# Substitutions in a nanobody directed at a PqqD family protein

The target is a PqqD family protein from Lachnospiraceae, and the sequence used may represent one domain of it.

Target sequence: METCRRVKIAVRRHVMYKRRERPYQKIKNDTRTLVLAGDQKSIIILNETAFVIWETCDGLNLRELVKKILELYKLPEEEYQATIENDCQNILTYLAENGLIKEYH

Starting nanobody (VHH): QVQLVESGGGLVQPRGSLRLSCAASGFNLFIDSMSWYRQAPGKEREMVSTIRIRDGSTNYSDSVKGRFTISRDNAKNTVYLHMNSLKPEDTAVYYCNADGAYANPWGQGTQVTVSS

Predicted starting complex, target first:
């Protein structure tokens, strides 16, 4: 039980993200972006933060991505690290579900 | 996931003031902007004000410029609408909306009534 939990934690620390190139278009006079999903049929909308995560995550693990997001948004690590980590994980899951990224080790 | 709760509505006399609050819970930093909209009976819902979370820049509809101020408290993920110089035509249900990463949640609304 404890060994199984530690293995799962170690796997998540080493999970890397690969950005998949997809056609996209910034919406005029808006911060949002239209993106053709990985099924090459669905159009999804990314807000500015989701787009930044998609552009930034390539070749990074979650910890590295969180560090870059904290720096970009000039947020104090001590106060925001756990919140940003949770938020990044949720949007990375959304991006993966839509074929904009994939996980690898 | 993100839940928005408005508060602060009520009955007010003309030229009076109110402060509306919109608290976001469940997710604090996937929201790029928060907005106030309003809908009077028989009318379309209209934008009132927007604030970008990242840089704090604001935008207002022409009908409220100079009278309303949107502000935020990053520590609480709360946005306020300070309404001054209220007029009967400001009577509406006021809604909070968030531009989330994959959802645009709405609050249930708070009634503002300016007596005539």
């Amino acid at each position: 039980m404890e060994t199984c939990r530690r293995v799962k934690i170690a796997v998540r620390r080493h999970v890397m993200y690969k950005r998949r190139e997809r056609p996209y278009q910034k919406i005029k006079n808006d911060t949002r972006t239209l993106v053709l999903a990985g099924d090459q049929k669905s159009i999804i909308i990314l807000n500015e933060t989701a787009f930044v995560i998609w552009e930034t995550c390539d070749g990074l693990n979650l910890r590295e991505l969180v560090k870059k997001i904290l720096e970009l948004y000039k947020l104090p690590e001590e106060e925001y690290q756990a919140t940003i980590e949770n938020d990044c994980q949720n949007i990375l899951t959304y991006l993966a579900e839509n074929g904009l990224i994939k996980e690898y080790h | 996931q993100v839940q928005l709760v408005e508060s602060g509505g009520g009955l007010v006399q003309p030229r009076g003031s109110l402060r509306l609050s919109c608290a976001a819970s469940g997710f604090n930093l996937f929201i790029d902007s928060m907005s106030w909209y309003r809908q009077a009976p028989g009318k379309e819902r209209e934008m009132v004000s927007t604030i970008r979370i990242r840089d704090g820049s604001t935008n207002y509809s022409d009908s409220v410029k100079g009278r309303f101020t949107i502000s935020r408290d990053n520590a609480k993920n709360t946005v306020y609408l300070h309404m001054n110089s209220l007029k009967p035509e400001d009577t509406a249900v006021y809604y909070c909306n968030a531009d989330g990463a994959y959802a645009n949640p709405w609050g249930q609304g708070t009634q503002v009534t300016v007596s005539s």

The site considered here is largely helical. It combines the target's hydrophobic I53, I69, Y73, I84, I91 and Y94 with a polar stretch, N47, E48 and T49, and with R32, D87 and N90. Numbering is sequential along each chain and follows no antibody scheme.

All structures and changes in binding are computed, and none is measured in the laboratory. Each round makes substitutions in the parent, the best design up to that point. The starting nanobody has no reliably predicted position on the target.

## Round 1: D32I

In a word, the prediction for D32I is worse. An acidic side chain in the binder's CDR1 becomes branched and hydrophobic, but neither design is placed with confidence, so contacts cannot explain the difference.

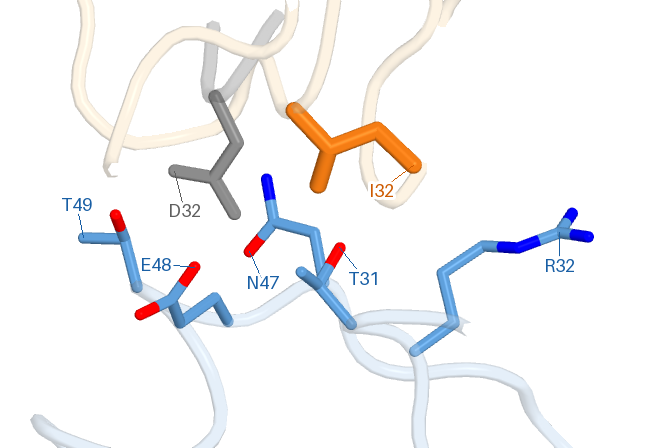
D32I near target T31, R32, N47, E48 and T49, with the old side chain gray, the new one orange and target residues blue. These views use one predicted model apiece and draw its polar contacts as dashes; the discussion ignores those that don't recur across predictions.

## Round 2: D32A and Y102Q

Predicted affinity for the D32A/Y102Q variant goes down. The pair removes a carboxylate from CDR1 and an aromatic ring from CDR3. The binding mode is still undefined, and neither substitution can be blamed alone. The starting design remains the parent.

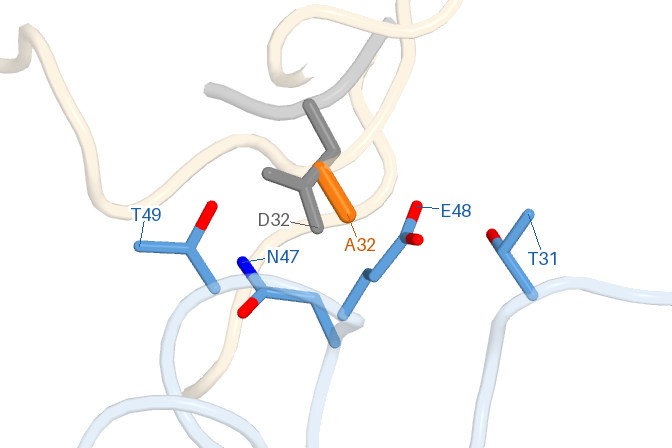
D32A with target T31, N47, E48 and T49.

## Round 3: G100F

Applied to this binder, G100F is predicted to benefit binding. The nanobody now has a defined position, although the new CDR3 phenylalanine only grazes target N47. So slight a contact hardly explains the gain; replacing flexible glycine with an aromatic residue may instead help shape the loop. G100F is carried forward.

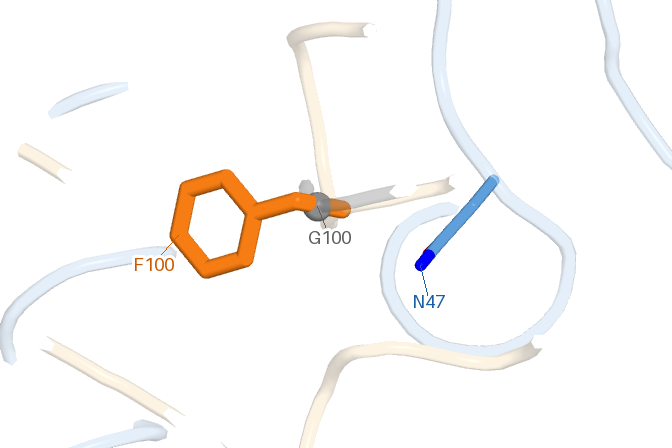
G100F beside target N47.

## Round 4: F30E

For the F30E variant, modelled affinity declines sharply. In the parent, F30 of CDR1 lies against target T49, I53, I69, I84, D87, C88 and I91, and its backbone hydrogen-bonds to N47. The variant cannot be placed reliably and is discarded. A carboxylate is probably costly to bury among isoleucines, especially beside the acidic D87.

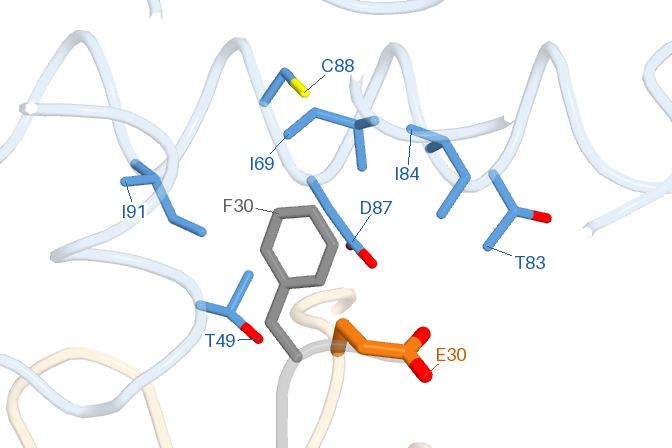
F30E among target T49, I69, I84, D87, C88 and I91.

## Round 5: F30Y and A101P

Computed affinity after F30Y and A101P stands below that of the parent, which is retained. The binder's A101, in CDR3, touches target I91 and shares a main-chain hydrogen bond with N47; the variant has no dependable binding mode. Proline lacks a backbone amide hydrogen, while tyrosine brings a hydroxyl into the largely nonpolar surroundings of F30. Either could be responsible.

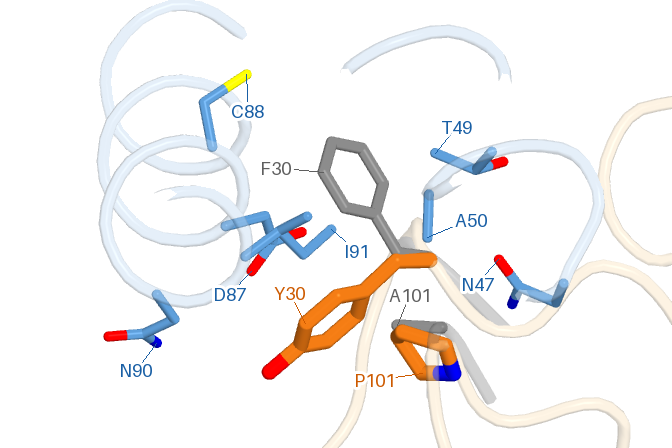
F30Y and A101P with target N47, T49, D87, N90 and I91.

## Round 6: D99A

The predicted verdict on D99A is worse. D99 of CDR3 rests against target R32 and hydrogen-bonds through its backbone to N47. With alanine, the placement becomes uncertain, perhaps because a methyl group offers neither the reach nor the opposite charge that suits an arginine neighbour. D99 stays.

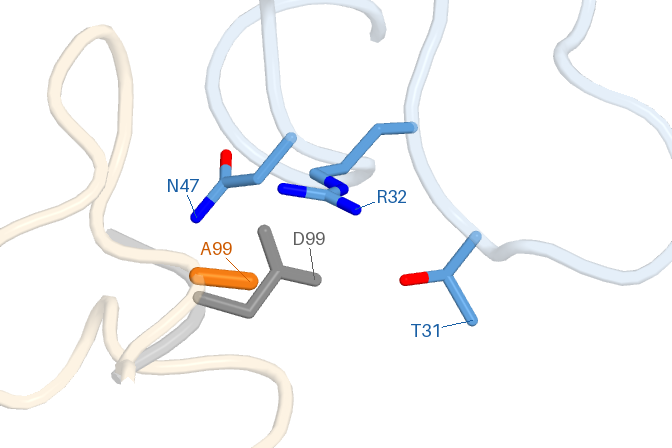
D99A with target T31, R32 and N47.

## Round 7: R54M and D99A

Predicted affinity for the R54M/D99A variant falls, and the parent stands. R54 of CDR2 lies against target Y73, but the variant is too poorly located to show whether uncharged methionine does likewise. Because D99A is unfavorable alone, the result says little about R54M.

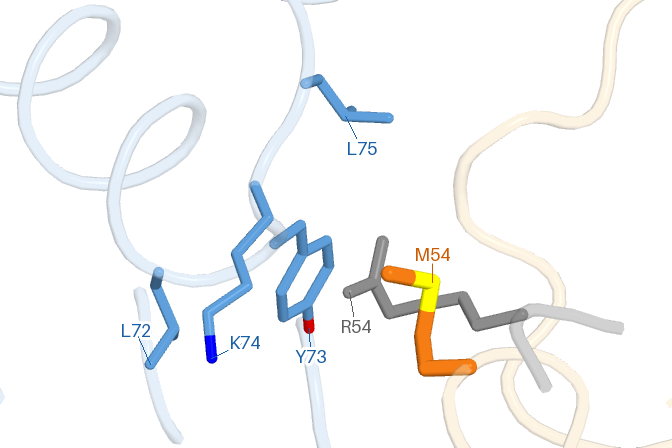
R54M with target L72, Y73, K74 and L75.

## Round 8: Y102P

In this binder, Y102P is expected to be strongly detrimental to binding. The CDR3 tyrosine contacts target I91 and Y94, and no reliable complex emerges with proline. Loss of the aromatic surface is a plausible cause, possibly compounded by a constrained backbone. Y102 is kept.

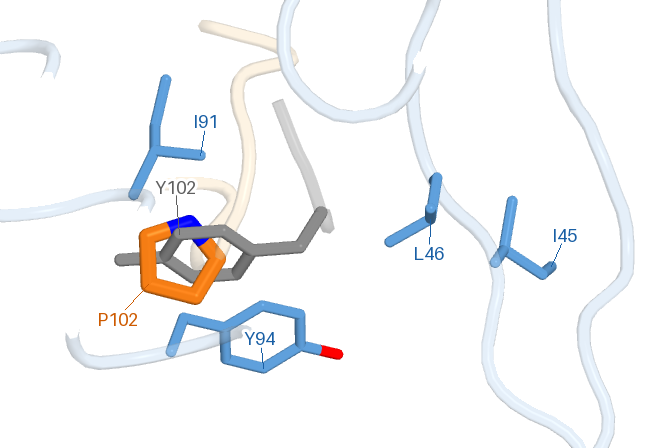
Y102P with target I45, L46, I91 and Y94.

## Round 9: L29A and F30V

For the L29A/F30V variant, computed affinity drops steeply. The binder's L29 meets target Y80 and I84, extending the hydrophobic contact made by F30. Shortening both CDR1 side chains probably leaves this surface poorly filled, although their contributions cannot be separated. The variant lacks a settled position and is set aside.

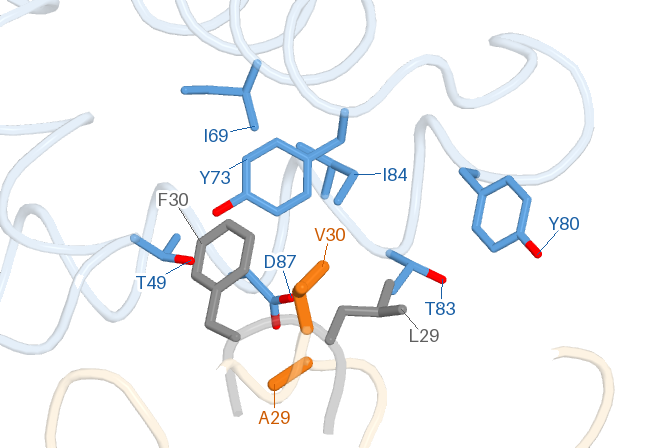
L29A and F30V with target T49, I69, Y73, Y80, I84 and D87.

## Round 10: D32G

Predicted affinity after D32G lies below the parent's. The binder's D32 hydrogen-bonds to target N47 and T49 and to the backbone of E48 and T49. Glycine has no side chain to supply these bonds, and the binding mode becomes unclear. The network seems to outweigh any repulsion from nearby E48, and D32 is retained.

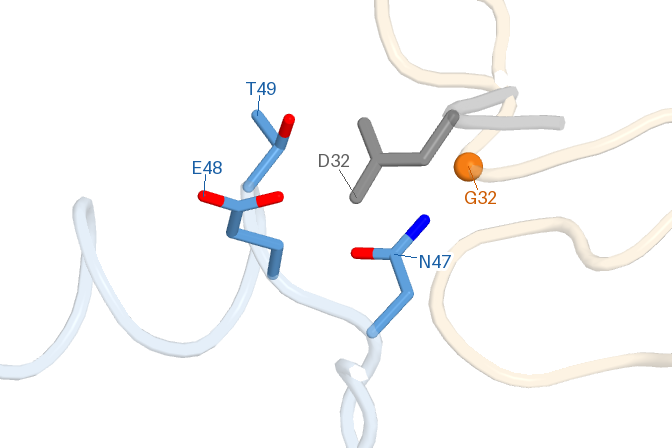
D32G with target N47, E48 and T49.

## Round 11: R54L and D99Y

Summed up briefly, R54L with D99Y is predicted to be much worse. Both charged residues, which meet target Y73 and R32 respectively, give way to neutral ones, and the variant cannot be positioned with confidence. Tyrosine may be too bulky beside R32, but its effect is not isolated. Neither substitution is kept.

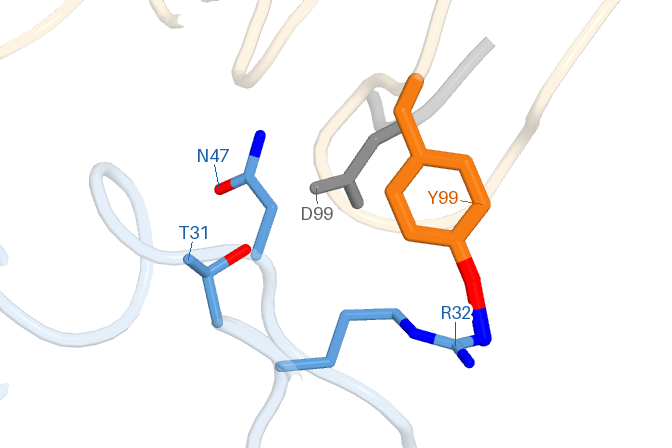
D99Y with target T31, R32 and N47.

## Round 12: F100L

Predicted affinity for the F100L variant goes down markedly, so the parent is unchanged. The binder's F100 merely brushes target N47, which does not explain why leucine leaves the complex undefined. Together with the glycine comparison, this suggests a preference for an aromatic ring that hydrophobicity alone does not satisfy.

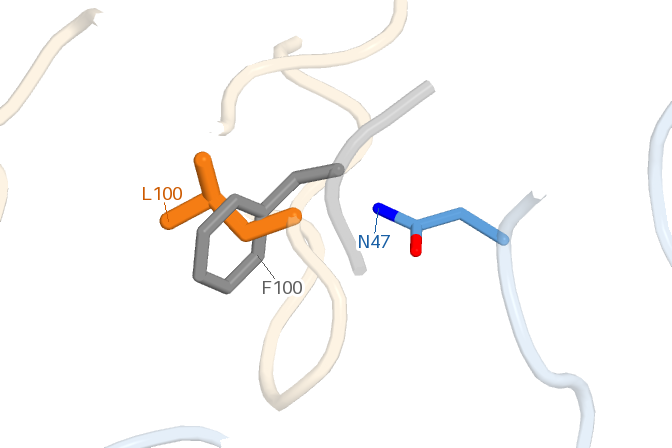
F100L beside target N47.

## Round 13: L29W and F100Y

Applied together, L29W and F100Y are predicted to strengthen binding. Where leucine met target Y80 and I84, tryptophan contacts Y73, L75 and I84 and adds a backbone hydrogen bond to D87. The binder's Y100 lightly touches target N47, D87 and N90, and its R54 gains a hydrogen bond to T49. The broad indole may cover the hydrophobic surface better, but the credit belongs to the pair, and both are carried forward.

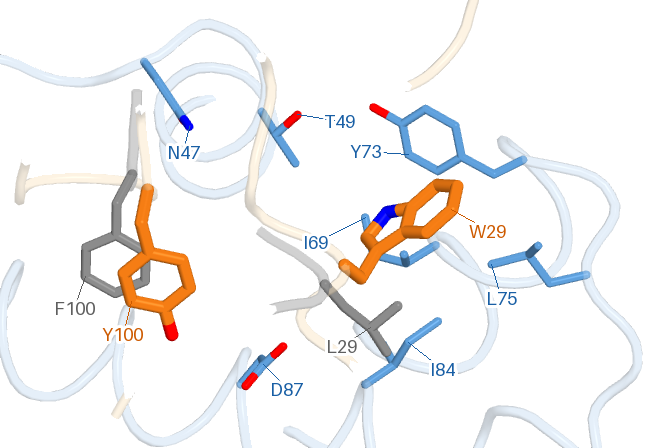
L29W and F100Y with target N47, Y73, L75, I84 and D87.

## Round 14: F30L

For the F30L variant, modelled affinity holds roughly steady. Leucine keeps the backbone hydrogen bond to target N47 and the contacts with D87 and I91, while giving up T49, I53 and C88. With W29 in the binder, the phenyl ring appears dispensable. Since there is no clear gain, the parent keeps F30.

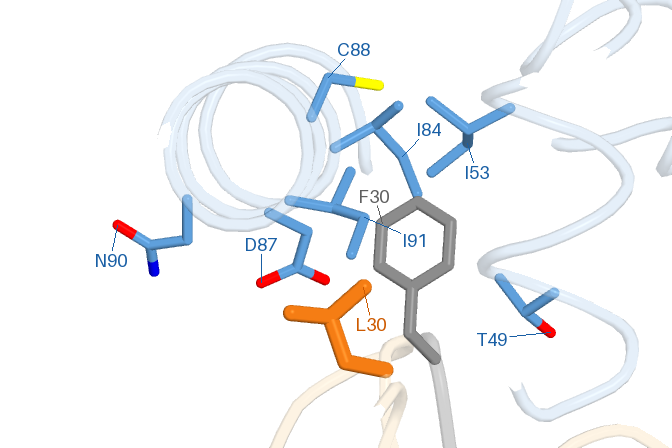
F30L with target T49, I53, D87, C88 and I91.

## Round 15: R54K

Computed affinity after R54K stands above that of the parent. Lysine preserves the positive charge in CDR2 and the hydrogen bond to target T49, but loses the contact with Y73. These changes offer no clear reason for the improvement. The variant becomes the parent.

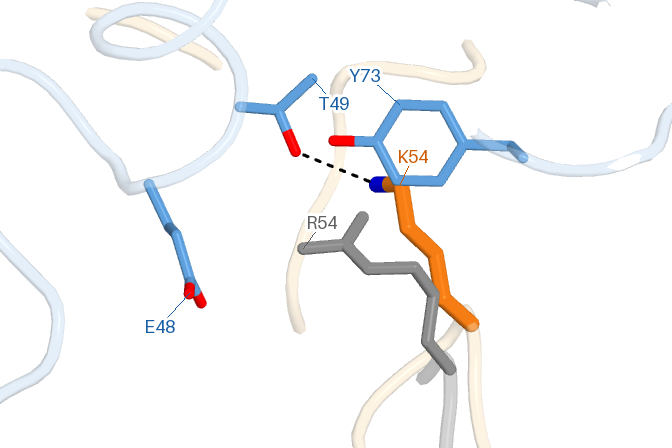
R54K with target E48, T49 and Y73.

## Round 16: Y102N

In short, the prediction for Y102N is far worse. A small polar amide replaces the ring that lies against target I91 and Y94, and the nanobody's position becomes uncertain. Since asparagine and proline both fare badly, lost packing is the likeliest shared cause. Y102 again stays.

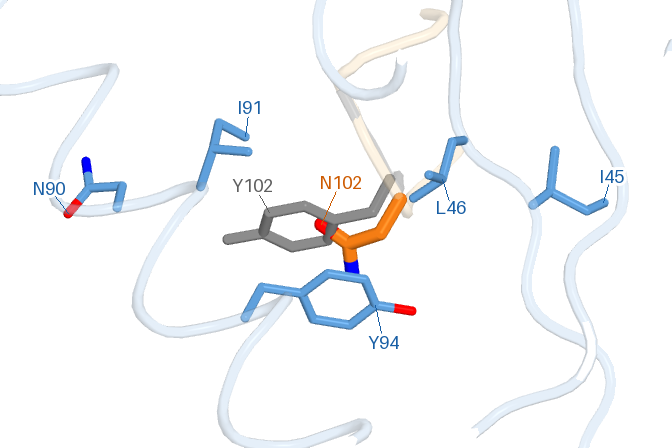
Y102N with target I45, L46, N90, I91 and Y94.

## Round 17: F30Q and N104R

Predicted affinity for the F30Q/N104R variant goes up. Glutamine gives up target T49, I53 and C88, keeps the contacts with N47, D87 and I91, and adds hydrogen bonds to D87 and N90. The binder's W29 leaves target L75 and reaches T49, I53 and I69, apparently taking over the hydrophobic role of F30.

In CDR3, R104 lies against target R32, which asparagine only skimmed, although this brings like charges together. The individual contributions are unresolved, and both substitutions pass into the parent.

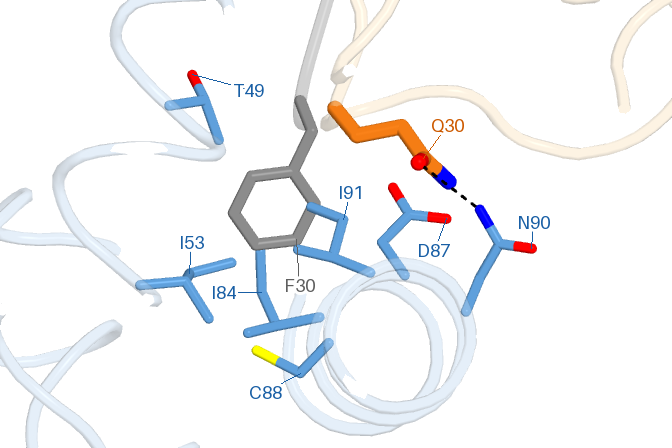
F30Q with target T49, I53, D87, C88, N90 and I91.

## Round 18: W29I and D32T

For the W29I/D32T variant, expected affinity declines greatly. Isoleucine gains a backbone hydrogen bond to target T49 but no longer reaches I53 or I69. Threonine touches N47 and T49 without any of aspartate's hydrogen bonds. Elsewhere in the binder, Q30 loses its backbone bond to target D87, and K54 loses both T49 and a Y73 contact that it had regained in the parent.

New contacts from binder F27 to target L75 and Y80 apparently fail to compensate. Either substitution could drive the loss, and neither is kept.

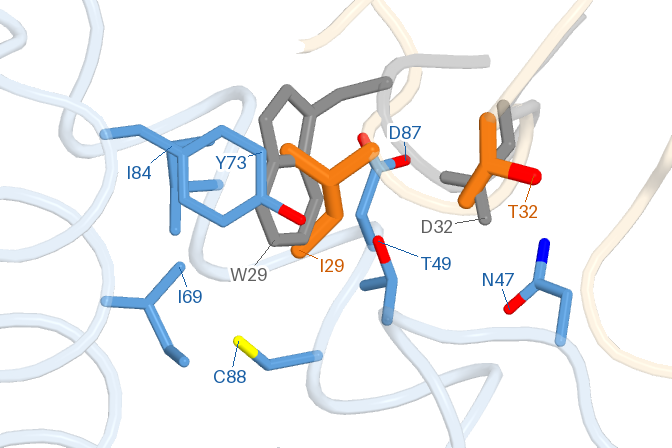
W29I and D32T with target N47, T49, I69, Y73, I84 and D87.

## The design with L29W, F30Q, R54K, G100Y and N104R

The best design comes from round 17. It has a confidently modelled interface and is predicted to bind far better than the starting nanobody.

Final sequence: QVQLVESGGGLVQPRGSLRLSCAASGFNWQIDSMSWYRQAPGKEREMVSTIRIKDGSTNYSDSVKGRFTISRDNAKNTVYLHMNSLKPEDTAVYYCNADYAYARPWGQGTQVTVSS

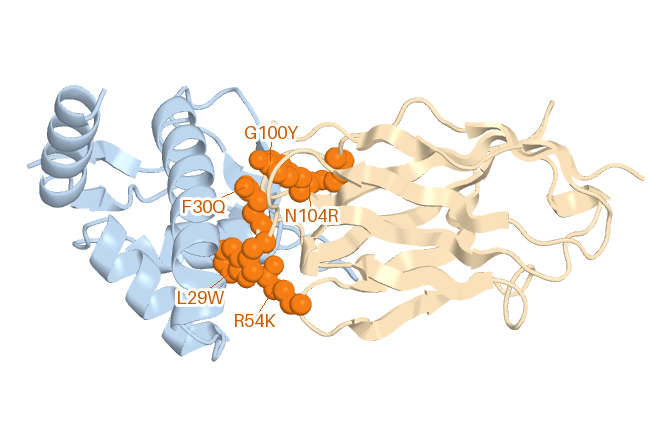
The final complex, with the target pale blue, the binder pale orange and side chains that differ from the start as orange spheres.

## What the target asks of a binder

The predictions favor a CDR1 that pairs hydrophobic bulk with hydrogen bonding. Tryptophan at binder position 29 covers target I53, I69, Y73 and I84. With it present, position 30 tolerates leucine or glutamine, the latter bonding to target D87 and N90. Aspartate at position 32 engages the target's N47 to T49 stretch, and every variant lacking it fares worse. In CDR2, lysine is preferred to arginine at position 54, while R52, never varied, forms a salt bridge with target E48.

In CDR3, the favored arrangement has the backbone of residues 99 to 101 bonded to target N47, aspartate at 99 beside target R32, an aromatic residue at 100, and tyrosine at 102 meeting target N90 and Y94. The predictions argue against glutamate at 30, shrinking 29 and 30 together, replacing either aspartate, and removing the rings at 100 or 102. They also counsel caution with proline in CDR3, although at 101 it is examined only alongside another substitution.